Changing a minibinder against AlkB, trial by trial

The target is the alkylated DNA repair protein AlkB from Rickettsiales, or possibly one domain of it.

Target sequence: MTLFASEIPNIEGLSYATNYITLEQEQFLIDRIDKQPWLSDLKRRVQHYGYKYDYKARRITPDLKIADVPAWLQILPSFDQVIINEYRAGQGITPHIDCIPCFGDTICIVSLLEDCEMILENAGVKHSIILHQKSLLKLEGEARYKWKHSIPQRKSNINNRRVSITYRKVIL

The starting binder is a 64-residue miniprotein: MSLEEEFEEAFKRIFSLYSKGKIDEEEFKESVAFLKSIVENNGYSMEILSVYKNGISVRIEPKR

Modelled complex:
């Protein structure tokens, strides 16, 4: 086994690709992202495209439709909602499974800028994985429906800035 | 869905925004060029075959 072959746990439906984009492609995305307004309602900054999501609600309805996903974010298939999260030192997201009645079978996460630790946990088992700059993570099957994912709030996890682009298909 | 079909769907979404007047020709061309660069970075080639008033035809296939 090589270092390149052993970076993620063997969870059904979990797949991970390093260098899904190039540094130049990352810079293009960051430049466009940083020209858009940020919402600061959470402890971290976010942008929403396609549909609003209120994680207190158990579903998404057509009246939650907002601005279409921009053309420059249309680089992955069959998604009609995009959430962009910015993480700084001490910021994270608590363990969760993305709303099951709200979103489809596949969730894709593109990671930009700084590497980030993600924790996957199910039934007392925890895995720590590193989401590298420029990578694509896919959550399907058990990874989508049984394993909670989180980003720890430790100040050492993200020292400066990490940005994620999360693609989801909405179920209406 | 295969990766080819995934990229084709992404292209169709960009074209839909353009055809509905939500983006102009410059943004359409820039967005398509960016998608094409992502497609090529991932081992595929992308060619626009035809553009019709109500549709578009694109070929995405593994690089030789």
């Amino acid at each position: 086994m090589t270092l390149f072959a052993s970076e993620i746990p063997n969870i059904e439906g979990l797949s991970y690709a390093t260098n899904y984009i190039t540094l130049e492609q990352e810079q293009f995305l960051i430049d466009r992202i940083d020209k858009q307004p940020w919402l600061s309602d959470l402890k971290r900054r976010v942008q929403h495209y396609g549909y609003k999501y209120d994680y207190k609600a158990r579903r998404i309805t057509p009246d939650l439709k907002i601005a279409d996903v921009p053309a420059w974010l249309q680089i992955l298939p069959s998604f009609d909602q995009v959430i962009i999260n910015e993480y700084r030192a001490g910021q994270g997201i608590t363990p969760h499974i993305d709303c099951i009645p709200c979103f489809g079978d596949t969730i894709c996460i593109v990671s930009l800028l700084e590497d980030c630790e993600m924790i996957l946990e199910n039934a007392g088992v925890k895995h720590s994985i590193i989401l590298h700059q420029k990578s694509l993570l896919k959550l399907e099957g058990e990874a989508r429906y049984k394993w909670k994912h989180s980003i720890p709030q430790r100040k050492s996890n993200i020292n400066n800035r990490r940005v994620s682009i999360t693609y989801r298909k909405v179920i209406l | 869905m295969s990766l080819e079909e995934e990229f084709e769907e992404a292209f169709k979404r960009i074209f839909s925004l353009y055809s509905k007047g939500k983006i102009d020709e410059e943004e359409f061309k820039e967005s398509v060029a960016f998608l094409k660069s992502i497609v090529e970075n991932n081992g595929y080639s992308m060619e626009i075959l035809s553009v019709y008033k109500n549709g578009i035809s694109v070929r995405i296939e593994p690089k030789r």

The site spans the target's Asn19 to Arg32 and Asp68 to Phe79, both mixtures of helix and loop, and the binder lays two helices across it. Every structure and outcome here is computed, not measured. Each trial changes binder residues in the incumbent, the best design so far.

Trial 1 changes alanine 10 to proline in the first helix and asparagine 41 to histidine in the second. Ala10 rests on the target's Ile75, while Asn41 touches its Thr22 and hydrogen-bonds to the backbone of Asn19 and Tyr20. The thing to know about this pair is that it greatly strengthens the predicted interaction, so the variant replaces the starting design as incumbent. Pro10 lies against the target's Gln74, Leu76 and Pro77. His41 keeps the Asn19 bond and covers Ile21 and Thr22, and the binder's Glu9 gains contact with Pro77 and a bond to the Ser78 backbone. Broader packing may explain the gain, though neither change can claim it alone.

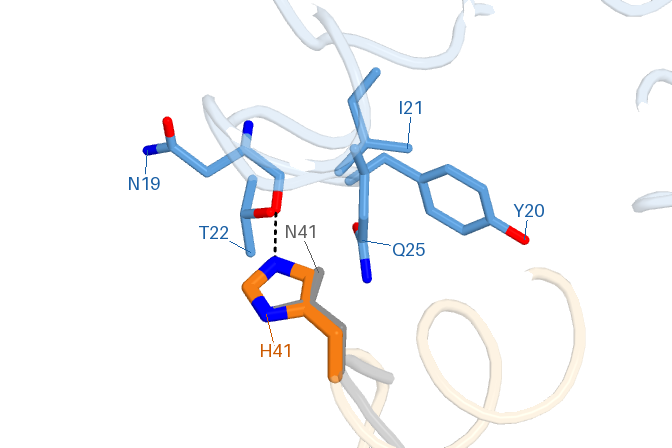
Asparagine 41 to histidine beside the target's Asn19 to Thr22 and Gln25, with the old side chain gray, the new one orange and target residues blue. In every panel, a dashed line is a polar contact in that particular model; a bond that most other predictions lack is treated as absent in the text.

Trial 2 changes proline 10 to alanine and arginine 13 to serine, both on the first helix. Pro10 touches the target's Gln74, Leu76 and Pro77, and Arg13 leans on Gln74. The resulting design is predicted to be a looser binder than the incumbent, which stays. Ala10 meets Ile75 and Leu76, and Ser13 still reaches Gln74, but the binder's Glu9 loses its Ser78 bond and its Ile14 leaves Ala71. The smaller side chains may seat this helix less well.

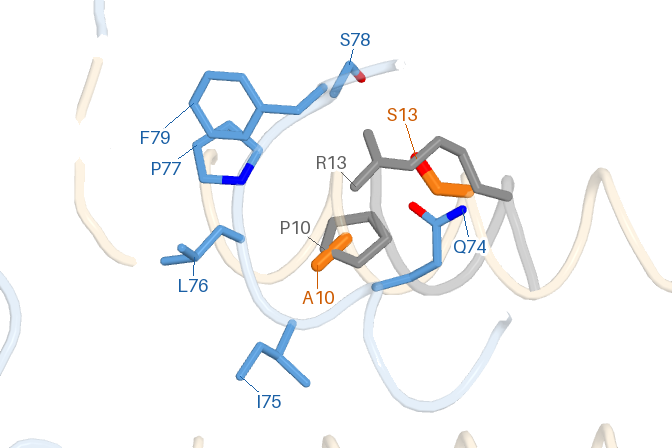
Proline 10 to alanine and arginine 13 to serine, with the target's Gln74 to Phe79.

Trial 3 changes proline 10 to serine, asparagine 42 to glutamine and glycine 55 to arginine. Pro10 has those same contacts, Asn42 on the second helix lies against the target's Tyr20 and bonds to its backbone, and Gly55, on a strand, has no steady contact. The modeled complex suggests that these changes tighten binding, and all three carry forward. Ser10 hydrogen-bonds to the target's Gln74 backbone, Gln42 keeps the Tyr20 contacts, and Arg55 stays clear, while the binder's Ile38 loses Tyr20. A small hydroxyl suits an exposed backbone group, and removing proline may ease the helix, but the credit cannot be divided.

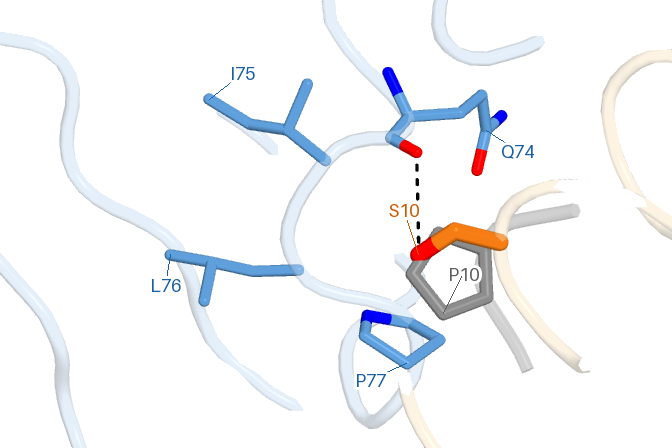
Proline 10 to serine, with the target's Gln74 to Pro77.

Trial 4 changes leucine 17 to glutamine, phenylalanine 34 to leucine and leucine 35 to asparagine. Leu17, on the first helix, touches the target's Asp68 and Ala71. On the second, Phe34 nestles among the target's Gln25, Phe28, Leu29 and Ile75, and Leu35 also meets Ile75. In predicted binding, the advantage goes to the incumbent by a wide margin. Leu34 loses Leu29. Gln17 bonds to the target's backbone at Val69 and Ala71, Asn35 at Gln74, and the binder's Ser31 at Trp72. These new hydrogen bonds apparently cannot repay the loss of hydrophobic bulk.

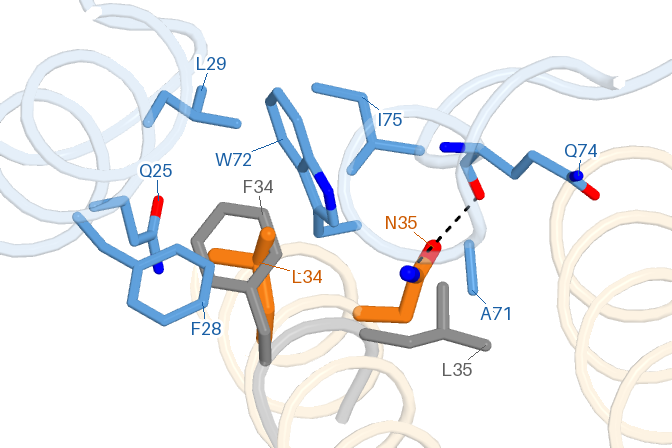
Phenylalanine 34 to leucine and leucine 35 to asparagine, near the target's Phe28, Leu29, Gln74 and Ile75.

Trial 5 changes arginine 13 to methionine, glutamate 27 to leucine and glutamine 42 to methionine. Arg13 now lies along the target's Gln74 and Pro77 and bonds to the backbone of Pro77 and Phe79, despite the like charge of Lys169 nearby. Glu27, on the second helix, only grazes the target's Arg32, Ala71 and Trp72, and Gln42 bonds to its Tyr20. Together the changes sharply weaken the predicted interaction, and the incumbent stays. No reliable bound arrangement emerges. Methionine's side chain cannot donate hydrogen bonds, so anchors at both 13 and 42 are probably lost.

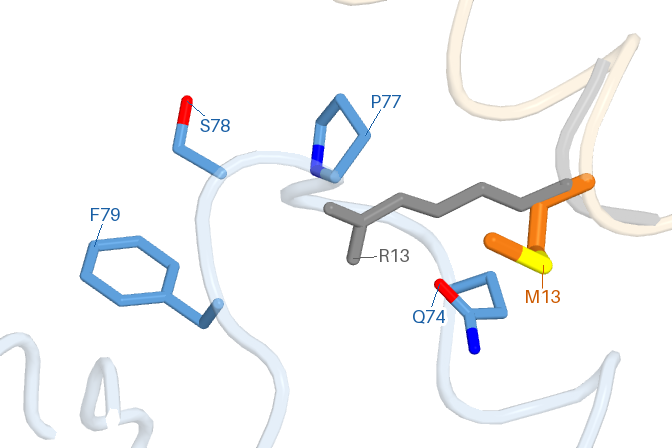
Arginine 13 to methionine, with the target's Gln74, Pro77, Ser78 and Phe79.

Trial 6 changes phenylalanine 34 to leucine and histidine 41 to tyrosine. Phe34 occupies the target's Phe28, Leu29 and Ile75 patch, and His41 contacts its Asn19, Ile21 and Thr22. This variant is expected to be a far looser binder than the incumbent and is dropped. Its placement is too uncertain to read contacts from. Leucine may underfill the patch, tyrosine may crowd the loop, or both.

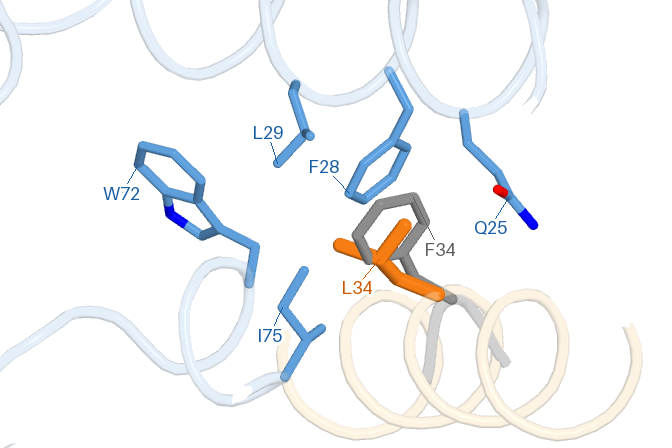
Phenylalanine 34 to leucine, overlaid on the earlier design's pose, near the target's Phe28, Leu29 and Ile75.

Trial 7 changes phenylalanine 34 to isoleucine and histidine 41 to threonine, giving up the same rings on the same patch and loop. Modeling suggests that binding loosens greatly, so the incumbent holds. The variant finds no dependable position on the target. Both replacements are smaller and branch close to the backbone, which could shorten their reach and strain the helix.

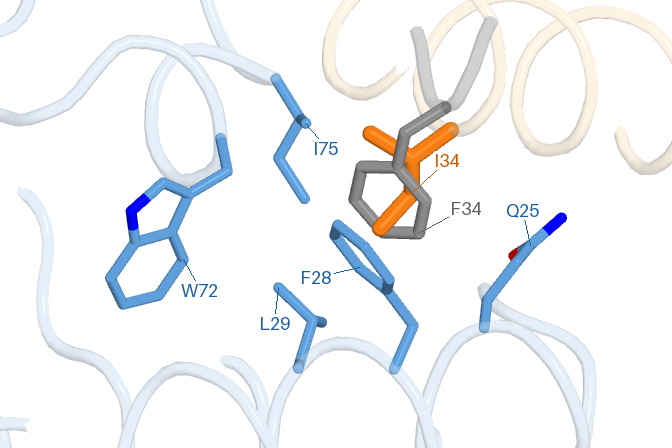
Phenylalanine 34 to isoleucine, near the target's Phe28, Leu29 and Ile75.

Trial 8 changes glutamate 6 to glutamine, lysine 22 to arginine and phenylalanine 34 to lysine. Glu6, on the first helix, touches the target's Pro77, Lys22 in the connecting loop forms a salt bridge with its Asp68, and Phe34 covers the hydrophobic patch. The predicted advantage lies heavily with the incumbent. The variant cannot be placed with confidence. The first two changes are conservative, so a charge amid nonpolar target residues at 34 is the likeliest, though unproven, cause.

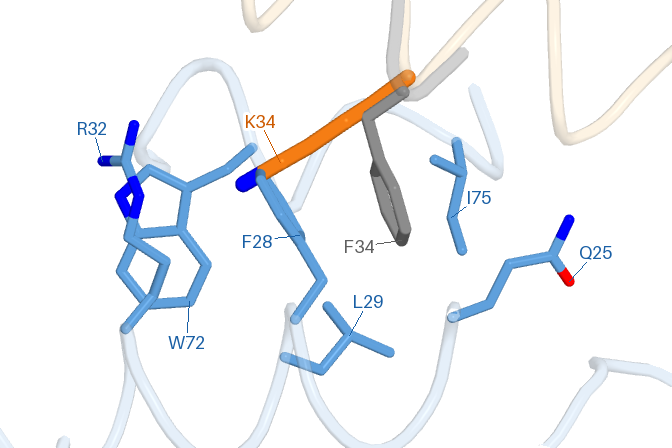
Phenylalanine 34 to lysine, overlaid on the earlier design's pose, near the target's Phe28, Leu29, Arg32 and Ile75.

Trial 9 changes arginine 13 to tyrosine, glutamate 27 to isoleucine and serine 37 to alanine. Arg13 holds the target's Pro77 and Phe79 backbone, Glu27 skims its surface, and Ser37, on the second helix, hydrogen-bonds to its Gln25. This set greatly weakens the predicted interaction and is discarded. The binder shifts: Tyr13 bonds to the target's Val69 backbone instead, Ile27 has no steady contact, and Ala37 scarcely reaches Gln25. The binder's Glu9, Phe34 and Ile38 lose Pro77, Ile75 and Gln25 respectively. The original polar contacts probably help keep the helices in register.

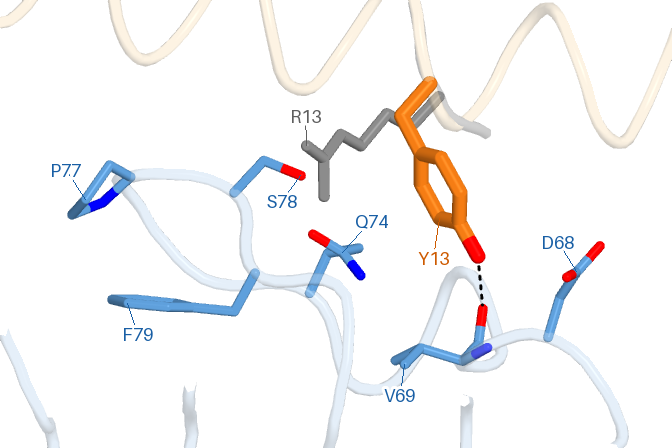
Arginine 13 to tyrosine, with the target's Val69, Gln74, Pro77 and Phe79.

Trial 10 changes glutamate 9 to glutamine and phenylalanine 34 to leucine. Glu9, on the first helix, rests on the target's Pro77, and Phe34 on its Gln25, Phe28, Leu29 and Ile75. The result is computed to be a much looser binder, and the incumbent remains. Gln9 bonds to the target's Ser78, and Leu34 keeps all of phenylalanine's neighbors, so the contacts do not readily explain the drop. Leucine may touch the same residues while filling the space less well.

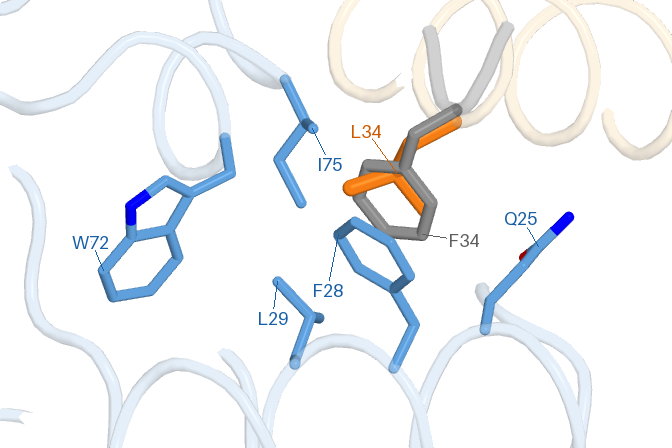
Phenylalanine 34 to leucine, with the target's Gln25, Phe28, Leu29 and Ile75.

Trial 11 changes serine 31 to lysine and leucine 35 to phenylalanine. On the second helix, Ser31 sits against the target's Ala71 and Leu35 against its Ile75. The model points to far looser binding, so neither change is kept. No trustworthy complex forms. Both replacements are larger and may hold the helix away from the target.

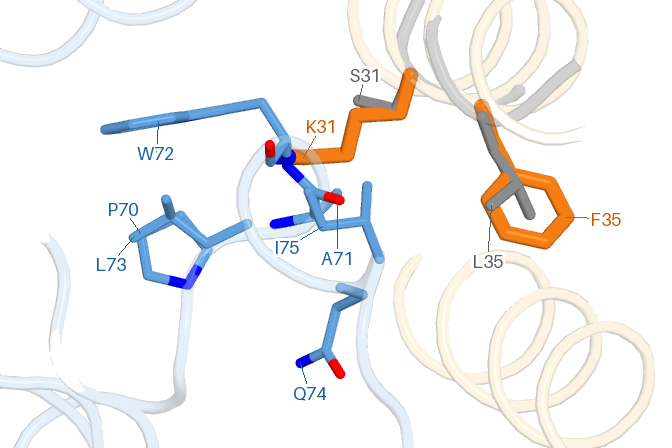
Serine 31 to lysine and leucine 35 to phenylalanine, overlaid on the earlier design's pose, with the target's Pro70 to Ile75.

Trial 12 changes glutamate 27 to leucine, serine 31 to arginine and histidine 41 to methionine. Glu27 brushes the target, Ser31 meets its Ala71, and His41 bonds to its Asn19 backbone. Predicted binding strongly favors the incumbent. The variant's position is unresolved. Crowding at 31 is again plausible, and methionine also lacks histidine's hydrogen-bonding ring.

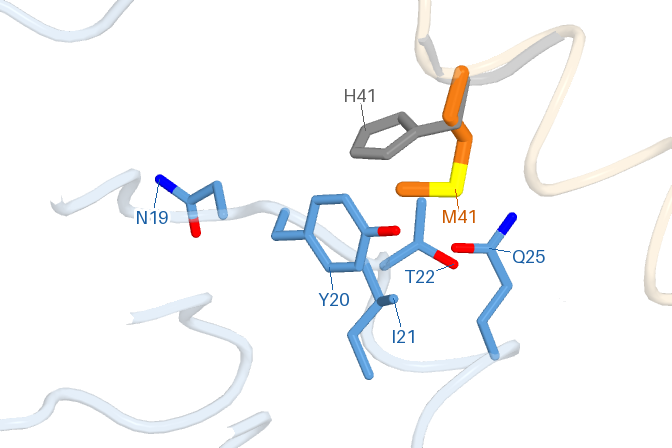
Histidine 41 to methionine, overlaid on the earlier design's pose, with the target's Asn19 to Thr22.

Trial 13 changes glutamate 6 to leucine and glutamate 27 to tryptophan. Glu6 touches the target's Pro77, and Glu27 lies at the fringe of its Arg32, Ala71 and Trp72. The pair severely weakens the predicted interaction, leaving the incumbent in place. There is no convincing pose, and the light original contacts explain little. Losing negative charge near the target's Arg32 might matter, as might tryptophan's bulk.

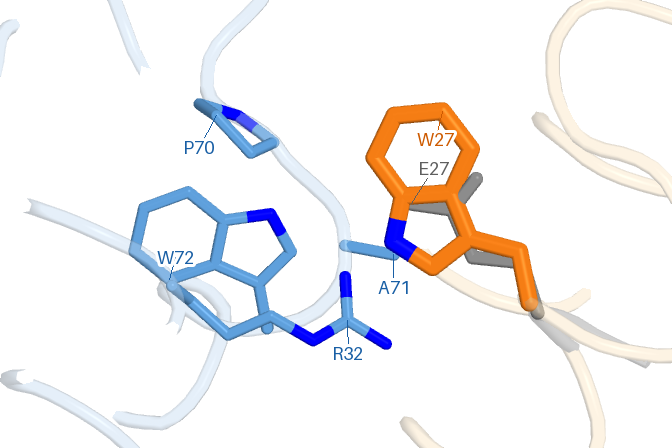
Glutamate 27 to tryptophan, overlaid on the earlier design's pose, with the target's Arg32, Ala71 and Trp72.

Trial 14 changes glutamate 9 to phenylalanine and arginine 64 to glutamine. Glu9 lies on the target's Pro77, while Arg64, at the binder's tail, has no steady contact. The variant is predicted to be a tighter binder and becomes the incumbent. Phe9 also lies on Pro77, and Gln64 stays clear. Aromatic rings stack well on proline, which makes Phe9 the likelier contributor, although it is not tested alone.

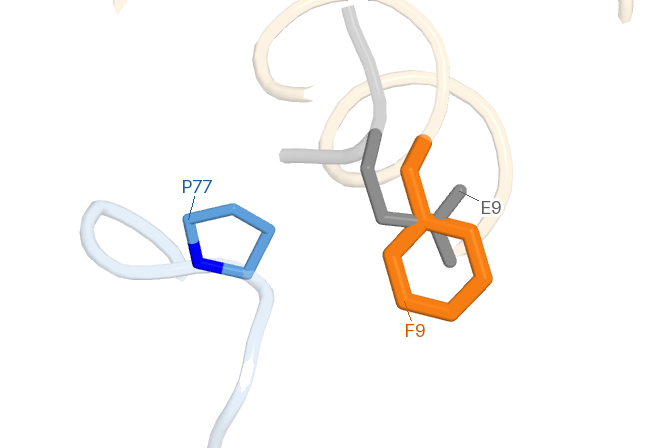
Glutamate 9 to phenylalanine, with the target's Pro77.

Trial 15 changes phenylalanine 9 to methionine and valine 58 to alanine. Phe9 covers the target's Pro77, and Val58, on a strand, has no lasting target contact. The modeled complex suggests looser binding, so the incumbent stays. Met9 still meets Pro77, and Ala58 remains off the interface. A flexible chain may suit proline less than a flat ring, or the smaller alanine may unsettle the binder's fold.

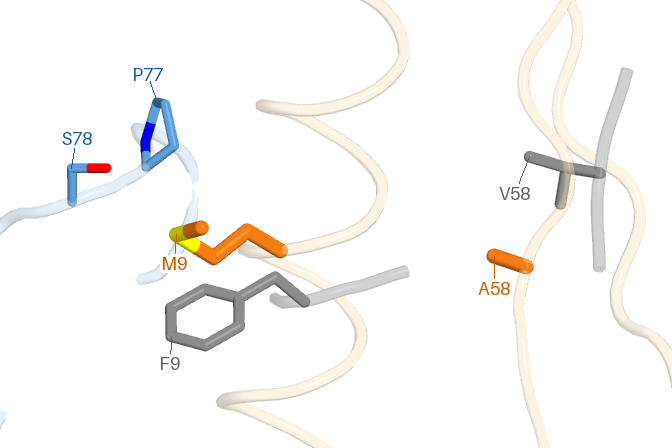
Phenylalanine 9 to methionine and valine 58 to alanine, with the target's Pro77 and Ser78.

Trial 16 changes leucine 35 to valine, serine 37 to leucine and glutamine 42 to arginine. Leu35 touches the target's Ile75, Ser37 bonds to its Gln25, and Gln42 to its Tyr20 backbone. The computed advantage goes to the incumbent by far. The variant has no well-defined placement. Leucine lacks serine's hydroxyl, valine has less reach, and arginine adds length and charge; any of these could contribute.

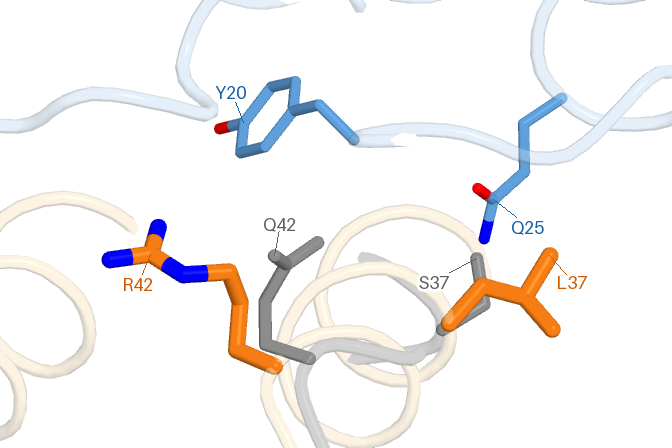
Serine 37 to leucine and glutamine 42 to arginine, overlaid on the earlier design's pose, with the target's Tyr20 and Gln25.

The best design overall comes from trial 14. It carries Phe9, Ser10, His41, Gln42, Arg55 and Gln64, has a confidently modeled interface, and is predicted to bind far better than the start.

Final sequence: MSLEEEFEFSFKRIFSLYSKGKIDEEEFKESVAFLKSIVEHQGYSMEILSVYKNRISVRIEPKQ

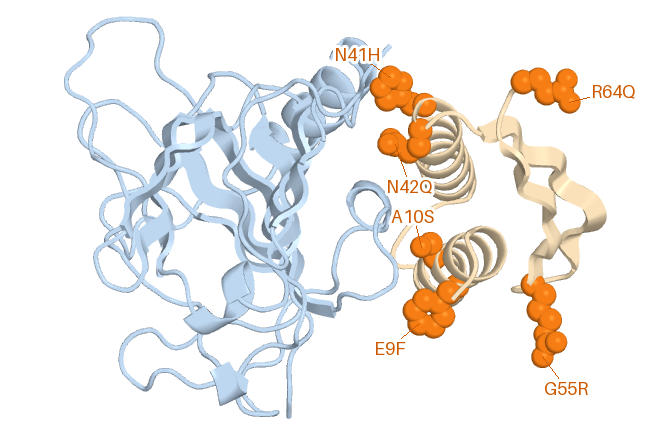
The final complex, with the target pale blue, the binder pale orange and side chains that differ from the start as orange spheres.

The predictions favor a hydrophobic center, with the binder's Phe34 on the target's Phe28, Leu29 and Ile75, its Leu35 on Ile75, and its Ile14 and Leu17 around Ala71. Along the target's Gln74 to Phe79 stretch, they favor an aromatic ring at binder position 9, a small hydroxyl at 10 and arginine at 13. At the other end, the binder's Ser37, His41 and Gln42 supply hydrogen bonds to the target's Gln25, Asn19 and Tyr20. Salt bridges from the binder's Lys22 to Asp68 and its Glu30 to Arg32 persist in the best design.

The predictions disfavor smaller or charged residues at binder position 34, long side chains at 31, hydrophobic replacements for Glu27, and giving up the side-chain hydrogen bonds at 13, 37, 41 and 42. Because every trial combines changes, these preferences are inferences, best supported where a pattern recurs, as it does for Phe34.